Interface variants of a minibinder against a bacterial 4,5-dioxygenase

A methionine, set beside a phenylalanine and a proline-containing loop, forms a nonpolar patch in an otherwise largely polar site on the target, a bacterial 4,5-dioxygenase. A 93-residue helical minibinder is modelled against this site.

Target sequence: MNEPSSNNEPRRPVNTHKAYHAHVYFEQETLEFARQLCTEAGERFNLRVGRFHEKPVGPHPKWSCQISFGTADFDQLVPWLDEHRQGLSILIHGLTGNDLEDHTRYAYFLGDPVELDVSMFAAQ

Starting binder sequence: GLEGMTFDQTQDLFNYADESKQSAKKRAAKTTDPEVLAIANDIMERADFMMGVTDKVMEAQAGRIDNFEEYASQVSDADIAAFKARVEELEAQ

Structure prediction before any mutation:
Amino acid sequence: MNEPSSNNEPRRPVNTHKAYHAHVYFEQETLEFARQLCTEAGERFNLRVGRFHEKPVGPHPKWSCQISFGTADFDQLVPWLDEHRQGLSILIHGLTGNDLEDHTRYAYFLGDPVELDVSMFAAQ
Amino acid sequence: GLEGMTFDQTQDLFNYADESKQSAKKRAAKTTDPEVLAIANDIMERADFMMGVTDKVMEAQAGRIDNFEEYASQVSDADIAAFKARVEELEAQ
Repeated sequence: MNEPSSNNEPRRPVNTHKAYHAHVYFEQETLEFARQLCTEAGERFNLRVGRFHEKPVGPHPKWSCQISFGTADFDQLVPWLDEHRQGLSILIHGLTGNDLEDHTRYAYFLGDPVELDVSMFAAQ
Repeated sequence: GLEGMTFDQTQDLFNYADESKQSAKKRAAKTTDPEVLAIANDIMERADFMMGVTDKVMEAQAGRIDNFEEYASQVSDADIAAFKARVEELEAQ
């Protein structure tokens, strides 16, 4: 589905890219759960789990941790995250070399959407 | 340098350096071999530098600070290659 992200209907993640990031969003109260979730994902699927950022980074307006994965892991990881995230929001986006498209057209959310600050990419 | 990197590529380099640092730290805690300790410590020091620079580059890419070119030039392609080679050297021990 190629609808614009401004519509309230959530876009479903589809496995059309070679590489992806997942960003698990959290707050002070959910940090330990997010740590447990991301660590288990990394161990279960043998994936790189990034720094647990306790500050906004780039376009991400909330605290977050990145999980890096590819085409081969998408069909197992994405449903597993959706099943185990409880109330956390998770961004899934493709990596095409175009930051703006990757964080708009190729961005999908599990749970409640988070409004990304993509203005930084429009000035490129 | 980092001038040609997208934000996602810069963030991936940050996370690679962080992962390598954590691995080297764990290895250093397990060994008594002075050569292994020296390699692990070098990796940790280089990773700290690269993470500090990539953090600044990401802030500049976000428009929060100026001087993108100055920060992006502080880590060269040769620095990245040398870091990767050092990590491989530790893994070979």

All structures and effects described here come from computational prediction, not from measurement. Changes are always in the binder. Each mutant is compared with the parent sequence, meaning the best design so far, and its changes are kept only where stated.

F7V + Q61M alters Phe7 in helix 1, which lies against target Val57, Gly58, Pro59, Met120 and Phe121, and Gln61 in helix 2, which grazes target Met120. The pair improves predicted binding and enters the parent sequence. Val7 touches target Pro59, Asp99 and Phe121 and keeps a backbone hydrogen bond to Asp99, while Met61 remains peripheral. Binder Asp8 gains a hydrogen bond to target His21, and binder Arg64 a salt bridge to target Asp117. These may offset lost packing, but neither change can be credited alone.

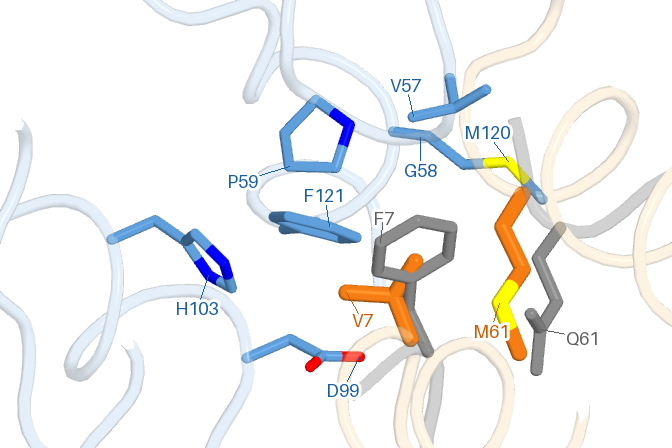
F7V + Q61M near target Pro59, Met120 and Phe121, with old side chains gray, new ones orange and target residues blue. Throughout, dashed lines are the polar contacts of just the one model drawn; only those that persist from model to model count as bonds in the text.

M58L + R64S replaces Met58, which brushes target Gly58, and the loop residue Arg64, which bonds to the Gly58 backbone and pairs with target Asp117. Due to these changes, the modelled interaction is severely undermined. No reliable pose emerges, perhaps because serine is too short to reach either partner of the arginine.

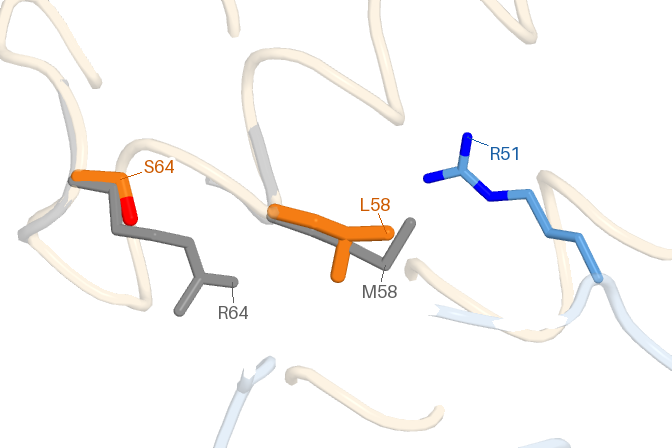
M58L + R64S near target Arg51, with the parent overlaid on the mutant pose.

A60R + G63L enlarges two small residues around the end of helix 2, both in marginal contact with target Met120. This mutant's predicted affinity decreases sharply, and its placement is uncertain. Crowding, or loss of a turn that suits glycine, could be responsible.

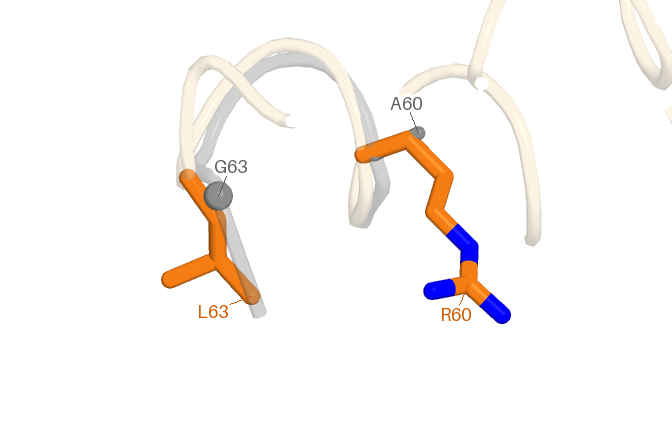
A60R + G63L, with the parent overlaid on the mutant pose.

V7F + E19R changes Val7, which touches target Pro59, Asp99 and Phe121, and Glu19 in helix 1, which forms a salt bridge with target Arg48. The combination improves predicted binding, so the parent sequence now carries Phe7, Arg19 and Met61. Phe7 again covers the nonpolar patch, and binder Ala62 regains contact with target Met120. Arg19 rests against target Arg48 despite their like charges. The broader aromatic packing may outweigh the lost salt bridge, although the two changes are not separated.

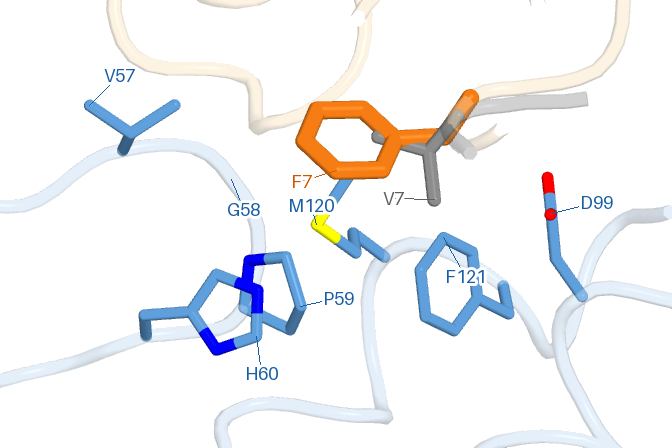
V7F among target Val57, Gly58, Pro59, Met120 and Phe121.

D8W + R64A removes Arg64, still bonded to target Gly58, and Asp8 in helix 1, which contacts target His21 and Leu95 close to the acidic Asp99 and Asp102. With these changes, the computed interaction is greatly undermined and has no dependable geometry. Tryptophan may be too bulky here, or the arginine may be needed.

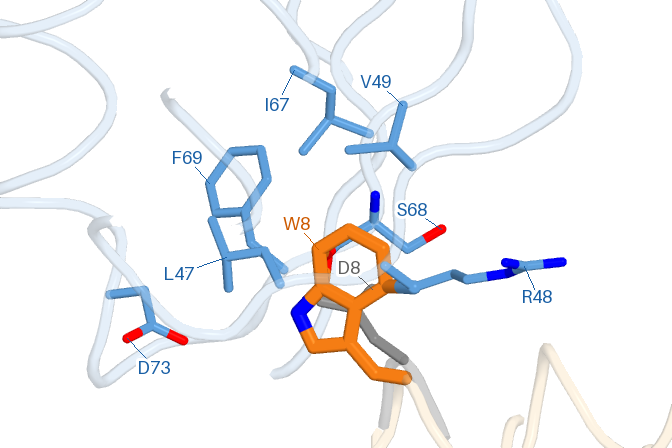
D8W near target Arg48, Val49 and Phe69, with the parent overlaid on the mutant pose.

D8N + R64Y neutralizes the same aspartate beside target Asp99 and puts an aromatic ring in place of the arginine at target Gly58. Predicted affinity falls steeply, and the binder has no well-defined position. Because asparagine is close to aspartate in size, the arginine is a plausible suspect, though an unproven one.

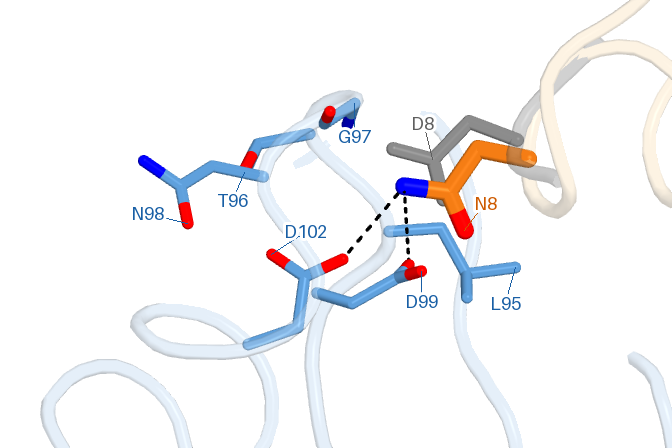
D8N near target Leu95, Asp99 and Asp102, with the parent overlaid on the mutant pose.

Q11W + S73E changes Gln11 in helix 1, which lightly touches target His23, His53, Val57, His60 and Gln66, and Ser73 in helix 3, which has no steady target contact. The pair greatly weakens predicted binding. Trp11 lies against those histidines and the valine and hydrogen-bonds to His53, but binder Asn15 loses its packing against target Gly50. The large ring may gain contacts at its neighbors' expense, though the contacts explain so large a loss poorly.

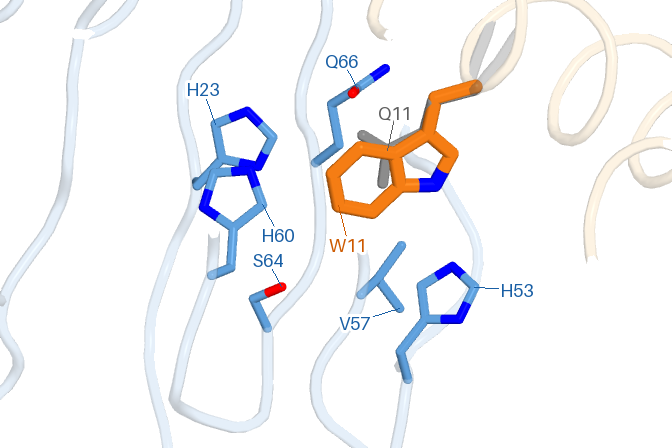
Q11W among target His23, His53, Val57, His60 and Gln66.

D12E + R64A lengthens Asp12 in helix 1, which hydrogen-bonds to target His21 and Gln66, and truncates the arginine bonded to target Gly58. Due to this pair, the modelled interaction is badly undermined, leaving no trustworthy pose. An extra methylene could misplace the carboxylate, but R64A might account for the loss by itself.

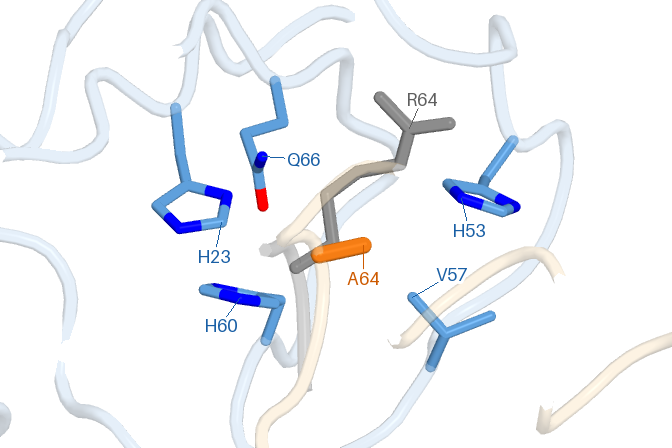
R64A near target His23, His53 and His60, with the parent overlaid on the mutant pose.

T6R + A62Y enlarges Thr6, in the loop before helix 1 against target Gly97, and Ala62, in helix 2 against target Gly58 and Met120. The mutant's expected affinity decreases greatly, and its docking is unresolved. Both original residues approach target glycines, so there may be little room for more bulk.

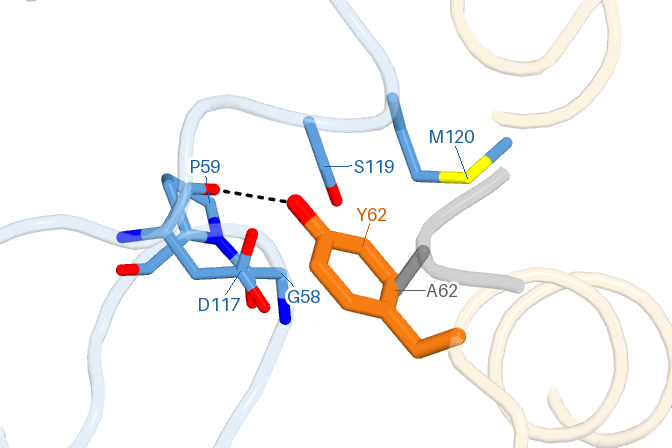
A62Y near target Gly58, Pro59 and Met120.

D8E + D18Q extends the acid near target Asp99 and Asp102 and neutralizes Asp18 in helix 1, the salt-bridge partner of target Arg51. This strongly weakens predicted binding, and no clear arrangement results. The mutant plausibly keeps a repulsion while giving up an attraction.

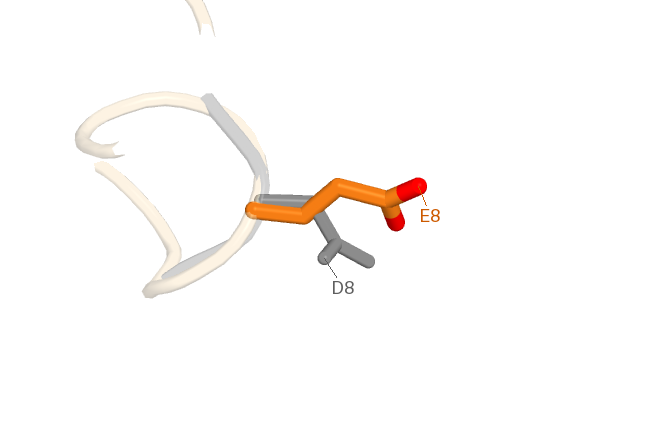
D8E, with the parent overlaid on the mutant pose.

D55W + A62S alters helix 2 at Asp55, which pairs with target Lys55, and Ala62, which meets target Gly58 and Met120. With these changes, the computed interaction is heavily undermined and the pose becomes unreliable. Tryptophan cannot replace the salt bridge, and a hydroxyl may suit the methionine surface poorly.

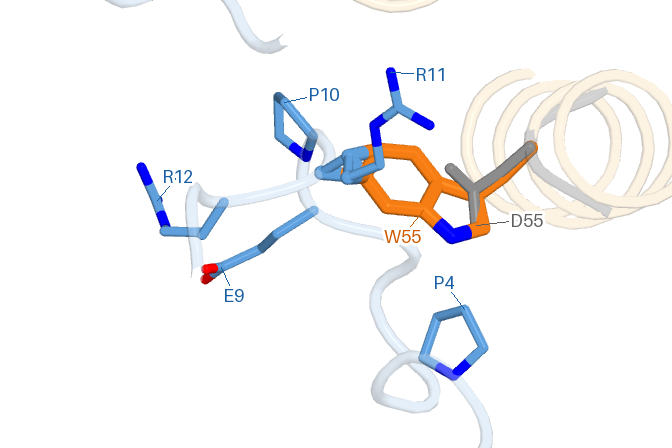
D55W near target Pro10, Arg11 and Arg12, with the parent overlaid on the mutant pose.

A62L + R64K changes the alanine beside target Met120 and the arginine bonded to target Gly58. Predicted affinity drops far below that of the parent sequence, with no settled pose. Lysine preserves the charge, which suggests that arginine's hydrogen-bonding geometry, alanine's small size, or both are important.

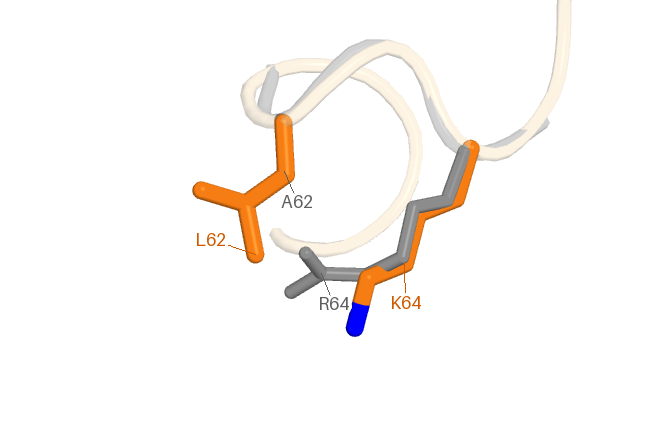
A62L + R64K, with the parent overlaid on the mutant pose.

D8S + Q11L replaces Asp8, close to target Asp99 and Asp102, and Gln11, loosely placed among the target's histidines and Gln66. The pair improves predicted binding, and both changes join the parent sequence. Ser8 keeps the backbone hydrogen bond to target Asp99 and adds one from its side chain. Leu11 settles against target Gln66, and binder Thr6 gains contact with target Asp99. Relief of charge repulsion and a closer nonpolar fit probably contribute, in unknown proportions.

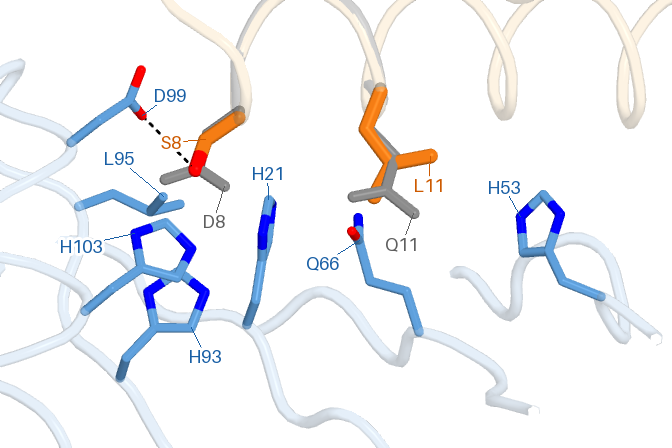
D8S + Q11L near target His21, Gln66, Leu95 and Asp99.

N15F + R19E changes Asn15 in helix 1, which touches target Gly50 and hydrogen-bonds to the Arg51 backbone, and Arg19, which lies along target Arg48. Due to these changes, the modelled interaction is severely undermined, and the binder cannot be placed with confidence. Glu19 is compatible with a defined pose in earlier designs, so loss of the asparagine's hydrogen bond is the likelier cause.

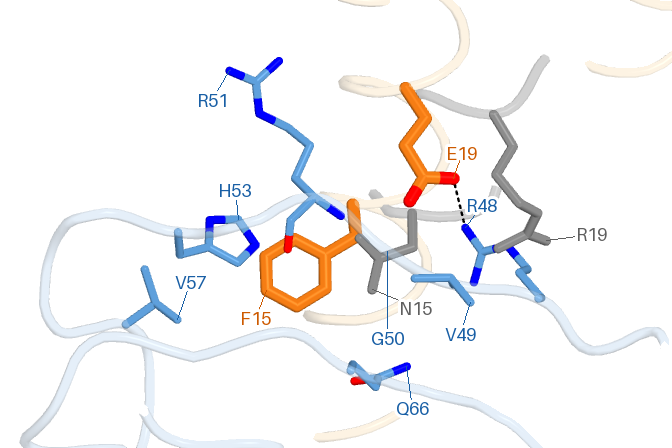
N15F + R19E near target Arg48, Gly50 and Arg51.

D12H + R19D replaces the aspartate bonded to target His21 and Gln66 and reverses the charge next to target Arg48. This mutant's predicted affinity decreases markedly. Asp19 forms a salt bridge with target Arg48, but His12 finds no steady partner and the pose shifts. Binder Thr6 leaves target Gly97 and Asp99, and binder Phe7 leaves target Val57. The Asp12 hydrogen bonds may therefore hold helix 1 in register.

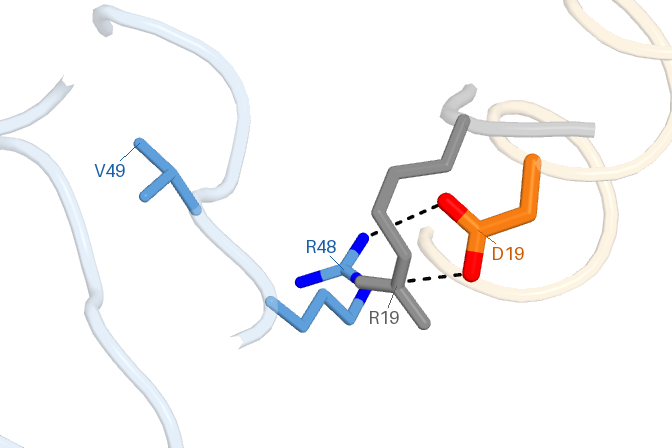
R19D beside target Arg48 and Val49.

T10V + K26R makes conservative changes at two helix 1 positions without steady target contact. It has essentially no effect on predicted binding and is not retained. Neither new side chain engages the target. The side-chain hydrogen bond from binder Ser8 to target Asp99 disappears, suggesting that this bond is not essential.

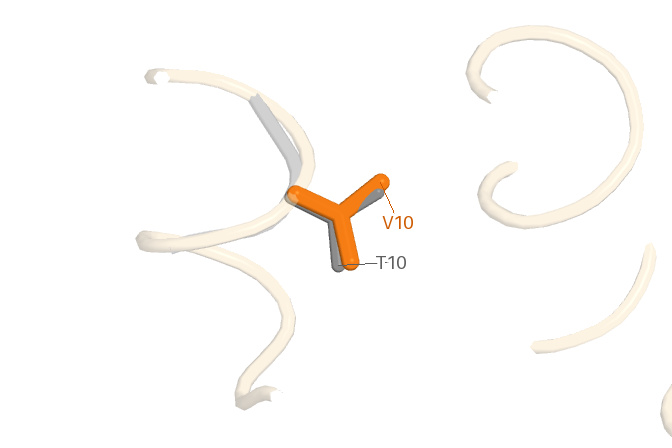
T10V in close-up.

N15Q + R64S lengthens the asparagine at target Gly50 and Arg51 and shortens Arg64, which now only skims target Pro56, Val57 and Gly58. With this pair, the computed interaction is greatly undermined. Gln15 keeps the asparagine's contacts and adds a hydrogen bond to target His53, whereas Ser64 has no steady contact and binder Met58 loses its packing against target Val57. Arg64 may support this edge of the interface indirectly, but the contacts do not establish the cause.

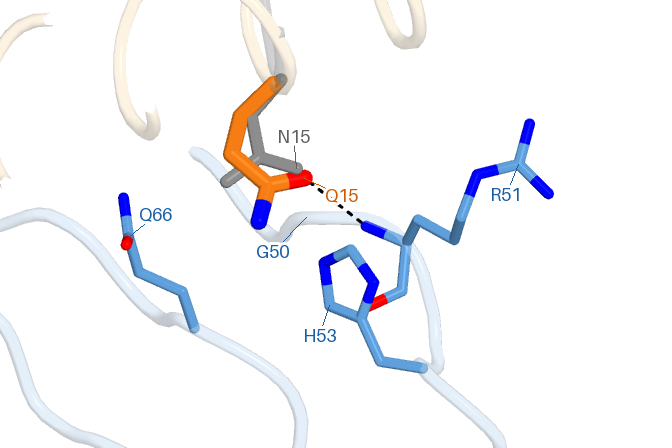
N15Q near target Gly50, Arg51, His53 and Gln66.

The highest-ranked design differs from the start by D8S + Q11L + E19R + Q61M. It is predicted to bind far better than the start, with a confidently modelled interface.

Final binder sequence: GLEGMTFSQTLDLFNYADRSKQSAKKRAAKTTDPEVLAIANDIMERADFMMGVTDKVMEAMAGRIDNFEEYASQVSDADIAAFKARVEELEAQ

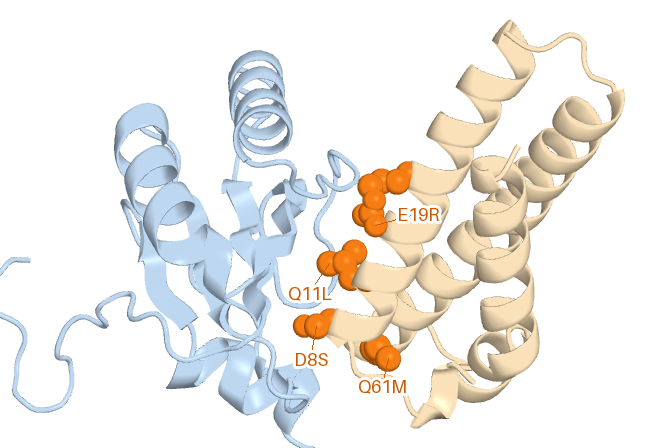
The final complex, with the target pale blue, the binder pale orange and side chains that differ from the start as orange spheres.

The predictions favor an interface carried mainly by binder helix 1. Phe7 covers the nonpolar patch around target Pro59, Met120 and Phe121, while the small, neutral Thr6 and Ser8 sit beside target Asp99. Position 11 suits a medium-sized nonpolar side chain. Short polar groups supply the hydrogen bonds, from Asp12 to target His21 and Gln66 and from Asn15 to the target Arg51 backbone. Phe14, which is never varied, lies against target Arg51 and His53. Binder Asp18 and Asp55 complement target Arg51 and Lys55, respectively, whereas position 19 does not appear to need an acid opposite target Arg48.

At the end of binder helix 2 and in the following loop, the predictions favor keeping Met58, a small Ala62 and Arg64, since every mutant that replaces one of them ranks far lower. They disfavor added bulk around this turn, large aromatics at binder positions 8, 11 and 15, and an acid facing target Asp99. Because all changes are made in pairs, these preferences for individual positions remain inferences.